Reading mutations in a nanobody against a DUF1883 protein

The target, a DUF1883 domain-containing protein from Sphingobacterium: MCSLRTLSQIGETLVTQAACCGVIHIWHNNLILRLSITGLRNFSKFLNGILFEADCVEFPSGEWKVIIDTPSPEIRFAMEQNEFSDFKHAVQQALLMHEVYVIMEN

The starting nanobody: EVQLVESGGGTVQPGGSLRLSCEVSGTISSNAALGWDRQAPGKQRELVATILLTGRIAYADSVKGRFAISRDKDKNTVYLEMNNLKPEDTAVYYCDVFQLDPRTGGILNSWGQGTQVTVSS

Modelled complex:
């Protein structure tokens, strides 16, 4: 059985890495994204390029959310400001903790 | 630019304790990790403890259960409590910062000048 280690947990976002293969899972509410470490790094850069106030759209209920593409073109996230902030920070912290663990386990 | 100044090193007998301090000045990002490395003579540098600004902590197996890292946000200071010290803990201890570069996804690392810890009978 492949053990998981937690890279970050902020709000409704948990990022884990499988010890056996290095696969990254981003657990966000009811969705799980599966990424390589390189994919996570690219996703972090992608998220850093999103400016909530410039990129948000108004939903019919009056809520303002950003739309975030996933690797599956049929599925996108829609996040309000605090949710997006937590999500982005969780991804960024996951990259940092990955490097910390690599250094410590060398 | 960040500056890190270590203090609290010294000589103790096996089984003794020391508390290291690191004063952090300058600007660090909200997604940084602060930590302690050590390097013994003739050995590779080893990251022994880290604390993220969010409070998440990691330890190397060699010090787990004996060392405790903590942070005082008001004083902008990071501590390493070292207990049950052993001769193999003899090293220069460096305070580190790791910062994510969000543009590249890479990690930037800075450290201070170090403080000597010697464990000998």

The site is mainly a helical stretch of the target, where greasy Leu95, Leu96, Met97, Val100, Ile103 and Met104 lie beside polar Gln92, Gln93 and Glu99. The binder meets it with all three CDR loops and framework Leu47. Numbering is sequential along each chain.

All structures and binding changes here are predictions, not measurements. Each candidate mutates the baseline, the best binder so far, and is compared with it.

Does Thr50Trp + Thr54Leu reduce the binder's affinity for the target? Yes, predicted affinity falls. In the baseline's CDR2, Thr50 rests on target Val100 and Thr54 hydrogen-bonds to target Gln93. Tryptophan may crowd the first spot and leucine has no hydroxyl for the second, but no reliable pose emerges to show either.

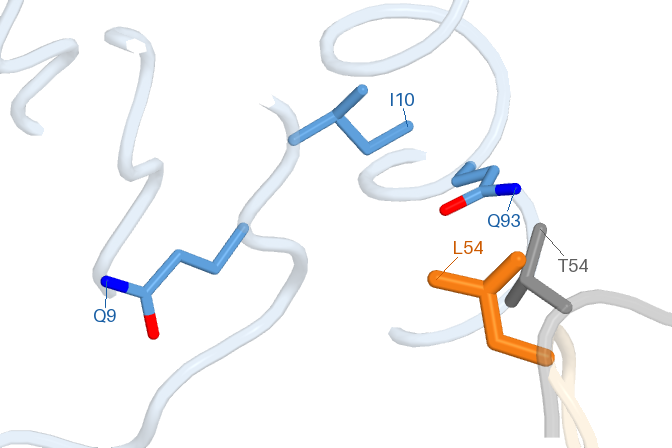
Thr54Leu near target Gln9, Ile10 and Gln93, with the old side chain gray, the new one orange and target residues blue. In every panel, a dashed line is a polar contact in that particular model; a bond that most other predictions lack is treated as absent in the text.

What happens to binding with Ala33Thr + Arg56Gln + Tyr59Arg? It is predicted to weaken. Ala33 in CDR1 sits on target Leu96, while in CDR2 Arg56 lies against target Thr6 and Met97 and Tyr59 grazes target Met104. Glutamine may reach too little of that surface, though the candidate's pose is uncertain and any of the three could be responsible.

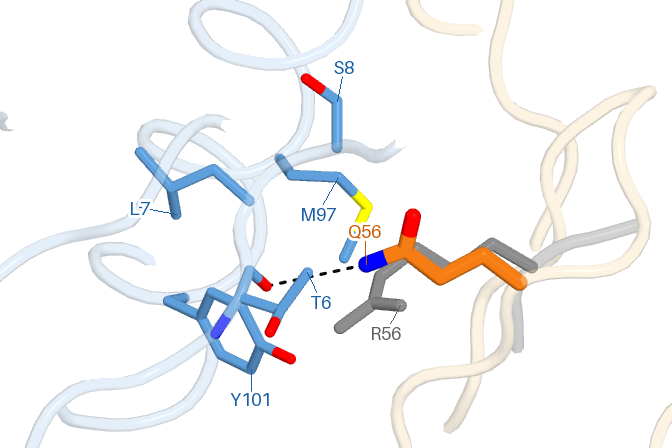
Arg56Gln near target Thr6, Met97 and Tyr101.

How does Ala58Trp change binding? It erodes predicted binding. The methyl group of CDR2's Ala58 already touches target Met104, so a large ring probably lacks room. The candidate cannot be placed with confidence.

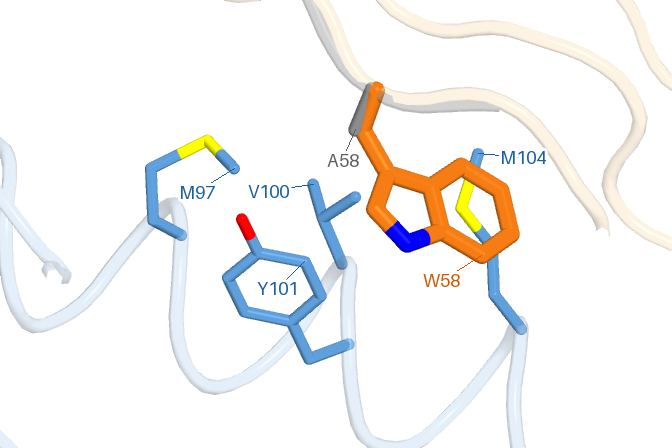
Ala58Trp laid onto the earlier pose, near target Val100, Tyr101 and Met104.

What's the likely effect of Ser30Ala + Pro102Asn + Gly105Lys? Likely a loss in binding. Ser30 in CDR1 only brushes target Gln93. In CDR3, Pro102 leans on target Asn48, and Gly105 lies near target Arg41 and Lys45, which could repel a lysine. With no dependable pose, that remains a guess.

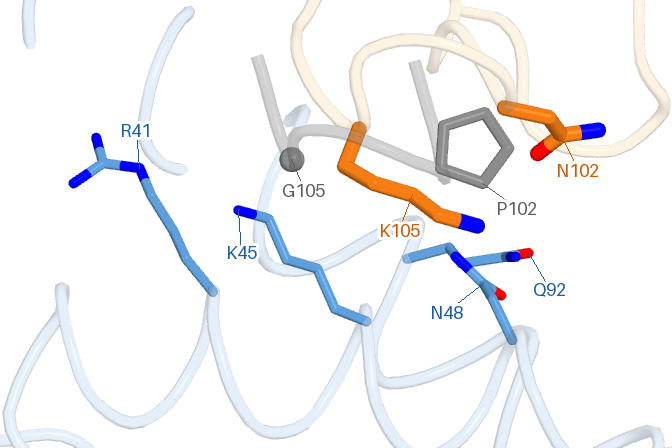
Pro102Asn + Gly105Lys near target Arg41, Lys45 and Asn48.

Does Pro102Ser reduce affinity? Yes, computed affinity decreases, and the pose is unresolved. Proline both touches target Asn48 and restricts the backbone, so replacing it may loosen CDR3, here and in the preceding candidate.

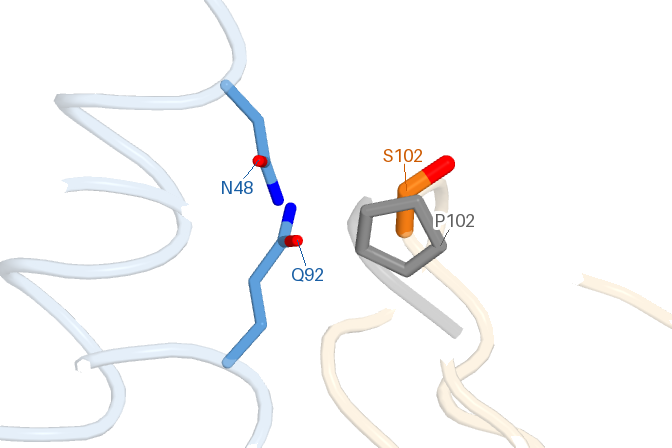
Pro102Ser near target Asn48 and Gln92.

What happens if we go with Arg56Trp? Modelled binding gets weaker, with no convincing pose. Since glutamine also appeared in a weaker candidate, the spot by target Thr6 and Met97 may suit arginine's long, flexible chain and charged tip.

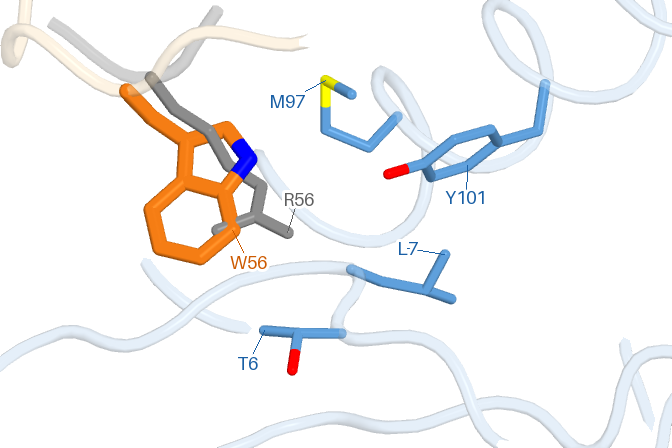
Arg56Trp near target Thr6, Leu7 and Met97.

How does Asn31Asp + Phe98Val + Thr104Ser change binding? It lowers predicted binding. CDR1's Asn31 hydrogen-bonds to target Gln92, while in CDR3 Phe98 covers target Ile103 and Thr104 skims target Lys45. Aspartate cannot donate a hydrogen bond and valine offers less surface, but the uncertain pose leaves the cause open.

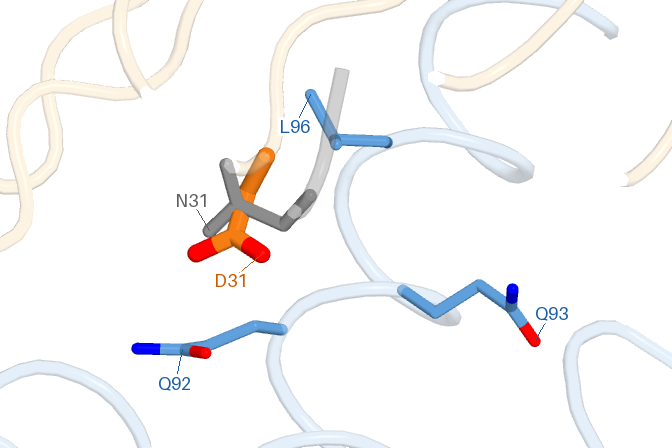
Asn31Asp near target Gln92, Gln93 and Leu96.

What's the likely effect of Leu52Val + Phe98Leu + Gly105Ala? Likely a gain in binding, and this becomes the baseline. In CDR2, Val52 keeps target Gln93 and Met97 but lets go of Leu96. Leu98 still meets target Ile103, and Ala105 now packs against target Arg41 and Lys45, which glycine hardly reached. A methyl group could suit their hydrocarbon stems, though the credit belongs to the trio.

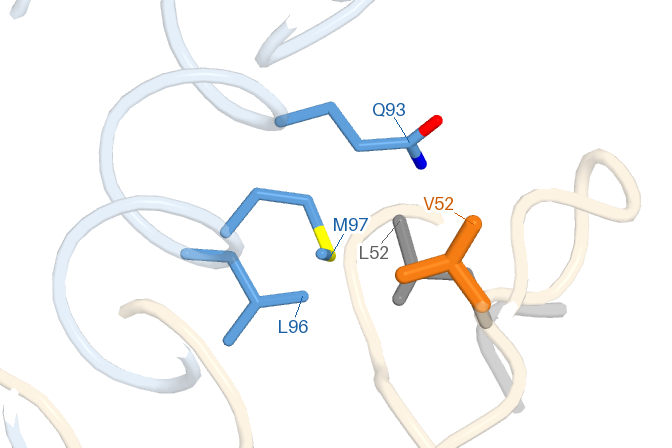
Leu52Val near target Gln93, Leu96 and Met97.

Does Asn31Lys + Arg103Trp reduce affinity? No, predicted affinity is about steady, and the baseline stays. The binder docks differently, however. Lys31 gives up the bond to target Gln92 and only grazes target Met104, while CDR3's residue 103 loses its faint touch on target Lys45 and Asn48. The tie says little about the original site.

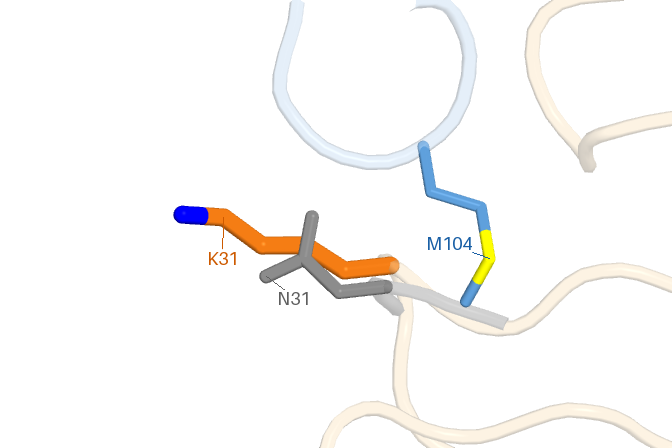
Asn31Lys near target Met104, with the old binder laid onto the new pose.

What happens with Leu98Thr + Pro102Ile + Ile107Val? Predicted binding gets much weaker, and no trustworthy pose remains. These CDR3 positions contact target Ile103, Asn48, and Leu96 with Glu99, respectively. Putting a polar group by a greasy patch and losing the proline are both plausible costs.

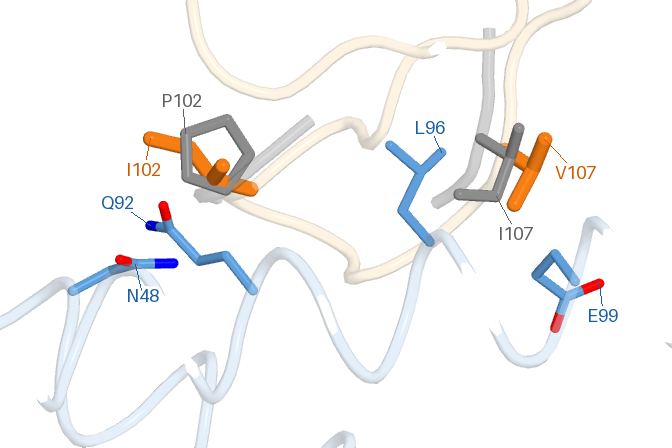
Pro102Ile + Ile107Val near target Asn48, Leu96 and Glu99.

How does Asn31Val change binding? It sharply erodes modelled binding. Asn31 both packs against and hydrogen-bonds to target Gln92. Valine has no polar group and branches close to the backbone, which may fit poorly here, but there is no firm pose to check.

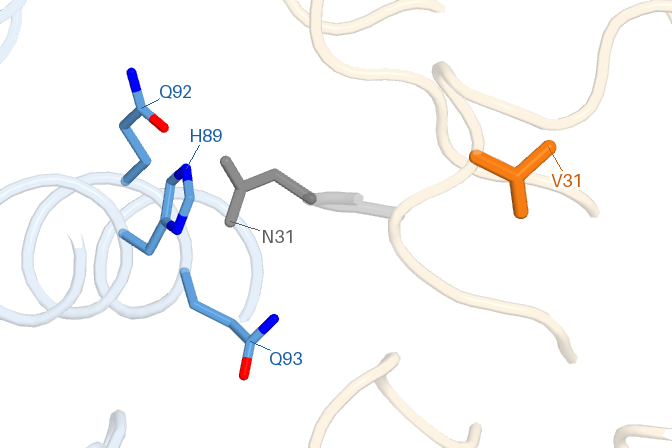
Asn31Val laid onto the earlier pose, near target His89, Gln92 and Gln93.

What's the likely effect of Ile107Val + Asn109Arg? Likely a gain, and both mutations are carried forward. Val107 keeps target Glu99 but leaves Leu96, while CDR3's Arg109 reaches target Ile103, where asparagine had no lasting contact. Elsewhere, binder Asn31 gains target His89 and binder Leu100 gains target Leu96. Packing is lost between binder Thr54, Leu98 and Pro102 and target Gln93, Ile103 and Asn48, respectively, so the interface shifts beyond the mutated pair.

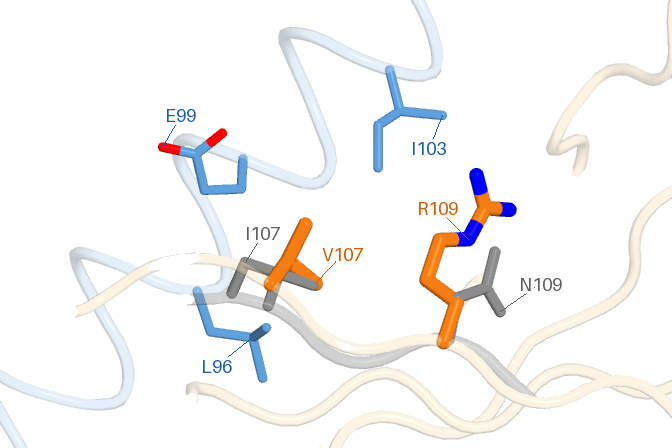
Ile107Val + Asn109Arg near target Leu96, Glu99 and Ile103.

Does Leu98Tyr reduce affinity? Yes, predicted affinity drops steeply. Leu98 only brushes target Leu96, Val100 and Ile103, whereas tyrosine packs on Ile103 and binder Val107 regains target Leu96. These added contacts do not explain the loss.

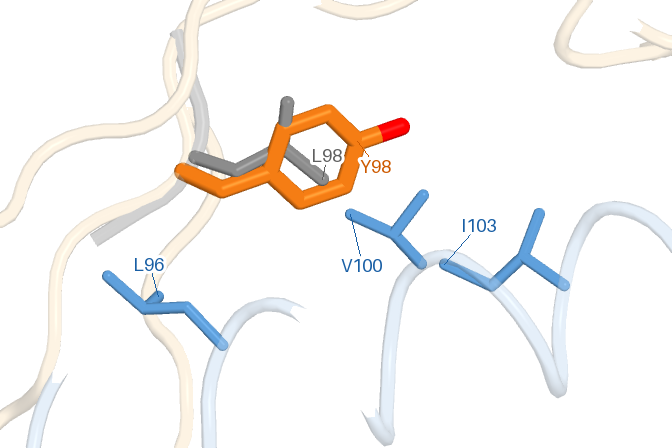
Leu98Tyr near target Leu96, Val100 and Ile103.

What happens with Ala58Leu + Leu98His + Leu100Val? Computed binding gets far weaker, without a credible pose. Leucine may crowd target Tyr101 and Met104, which Ala58 already touches. Histidine brings polarity to a greasy patch, and valine may fall short of CDR3 Leu100's target partners, Gln92, Leu95 and Leu96. These effects cannot be separated.

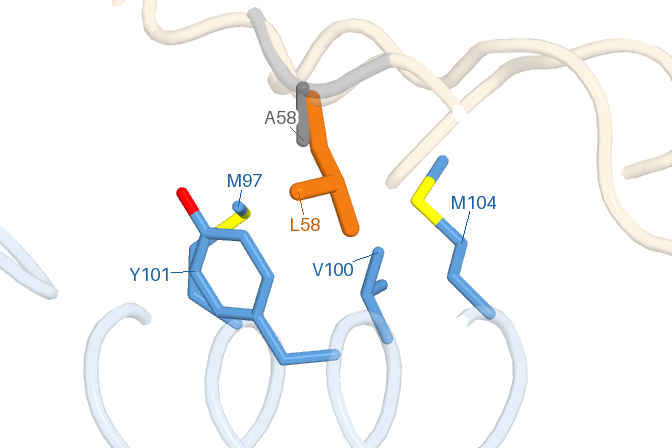
Ala58Leu laid onto the earlier pose, near target Val100, Tyr101 and Met104.

How does Arg109Lys change binding? It weakens predicted binding. Lysine keeps the charge but has no stable contact where arginine lay on target Ile103. This suggests that arginine's reach and flat tip matter more than charge alone.

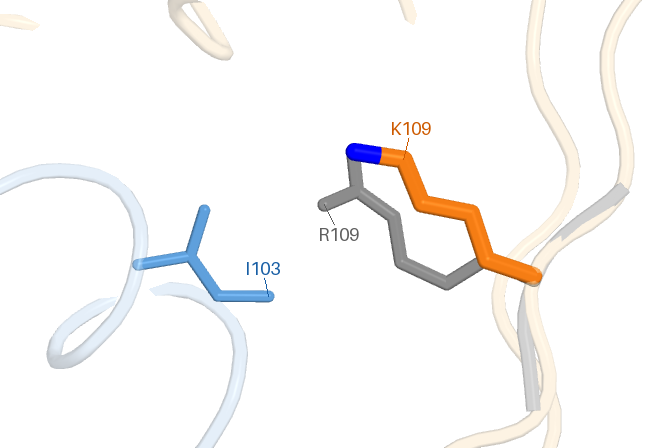
Arg109Lys near target Ile103.

What's the likely effect of Leu100Ile? Likely a gain, giving a new baseline. Isoleucine keeps target Leu95 and Leu96 and trades Gln92 for Glu99. Binder Asn31 moves its hydrogen bond to the backbone of target Gln92, leaves His89, and packs on Gln93 and Leu96. Shifting a branch at equal size seems to seat both loops better.

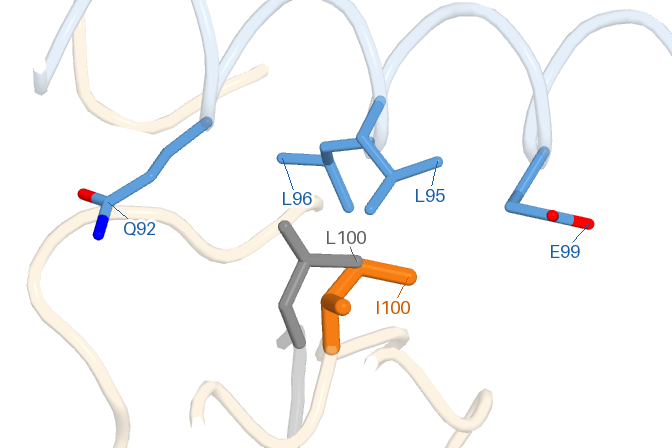
Leu100Ile near target Gln92, Leu95, Leu96 and Glu99.

Does Asn31Pro + Val52Leu reduce affinity? No, modelled affinity barely changes, and the baseline stays. Pro31 holds target Gln92 and Leu96 without the hydrogen bond, and Leu52 holds target Leu96 and Met97. Target Gln93 loses both residues and its bond to binder Thr54. Binder Arg56 gains hydrogen bonds to the backbone of target Thr6 and Leu7, perhaps compensating. Asn31's bond is thus dispensable in this combination.

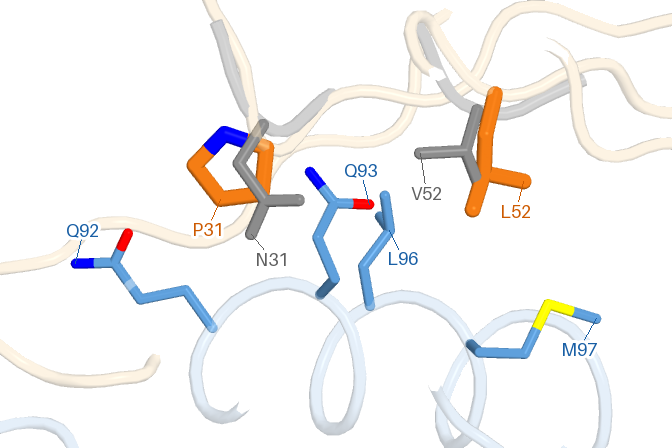
Asn31Pro + Val52Leu near target Gln92, Gln93, Leu96 and Met97.

What happens with Thr50Ile + Leu98Gly? Predicted binding falls a long way. Ile50 still meets target Val100, but Gly98 hardly touches target Leu96 and misses Ile103, both of which leucine covers in this baseline. Binder Asn31 loses its backbone bond, and it and Val52 leave target Leu96. A gap at position 98 is a plausible cause, though Ile50 may contribute.

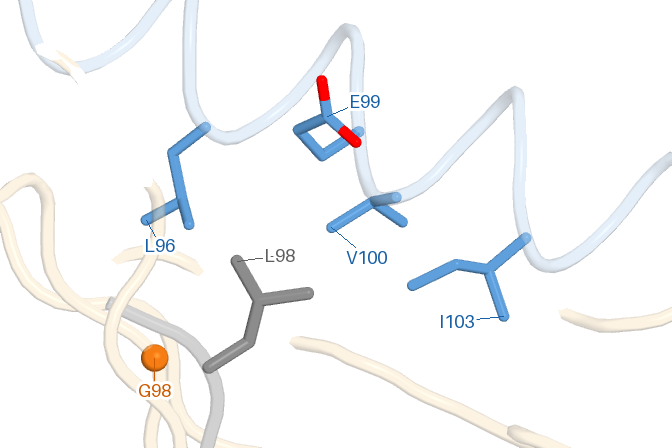
Leu98Gly near target Leu96, Val100 and Ile103.

How does Asn31Arg + Ile100Leu + Arg103Ala change binding? It leaves predicted binding roughly as is, in a different pose, and the baseline stays. Arg31 leaves target Gln92 to skim Met104 and Glu105, binder Leu100 moves to target Tyr101 and Met104, and Ala103 has no steady partner. Both candidates with a long positive residue at 31 dock differently, though both also replace binder Arg103.

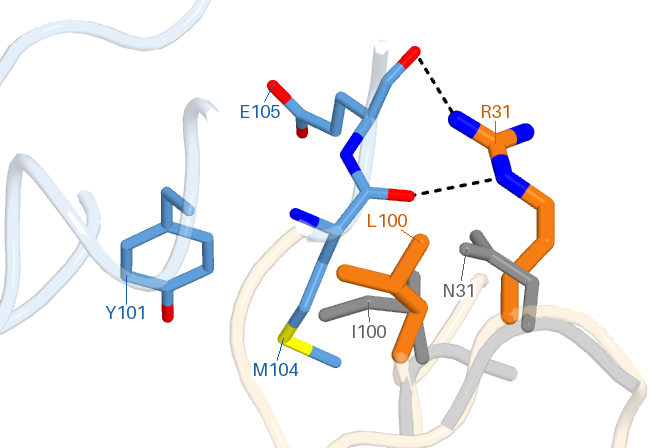
Ile100Leu + Asn31Arg near target Tyr101, Met104 and Glu105, with the old binder laid onto the new pose.

The best design carries Leu52Val + Phe98Leu + Leu100Ile + Gly105Ala + Ile107Val + Asn109Arg. It is predicted to bind far better than the start, with moderate confidence in its interface.

Its sequence: EVQLVESGGGTVQPGGSLRLSCEVSGTISSNAALGWDRQAPGKQRELVATIVLTGRIAYADSVKGRFAISRDKDKNTVYLEMNNLKPEDTAVYYCDVLQIDPRTAGVLRSWGQGTQVTVSS

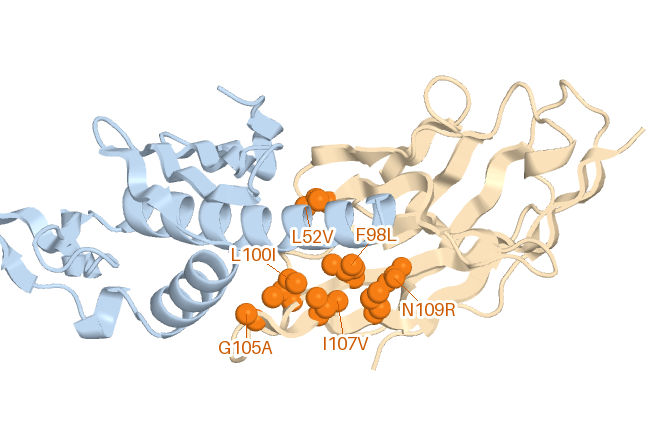
The whole final complex, with the target pale blue, the binder pale orange and side chains that differ from the start as orange spheres.

The predictions favor covering the target's greasy helix, from Leu95 to Met104, with small and medium aliphatic side chains: binder Ala33, Leu47, Val52, Ala58, Leu98 and Ile100. Around that core, they favor binder Asn31 and Thr54 hydrogen-bonding to target Gln92 and Gln93, Arg56 along target Thr6 and Met97, and Arg109 over target Ile103. They also favor keeping binder Thr50 and Pro102, with Ala105 and Val107 supported only in combinations.

They argue against tryptophan at binder positions 56 and 58, valine at 31, tyrosine at 98, serine at 102 and lysine at 109. Polar or tiny residues at 98 also look risky, on evidence from combined mutations. Throughout, a well-fitting shape seems to count for more than added bulk.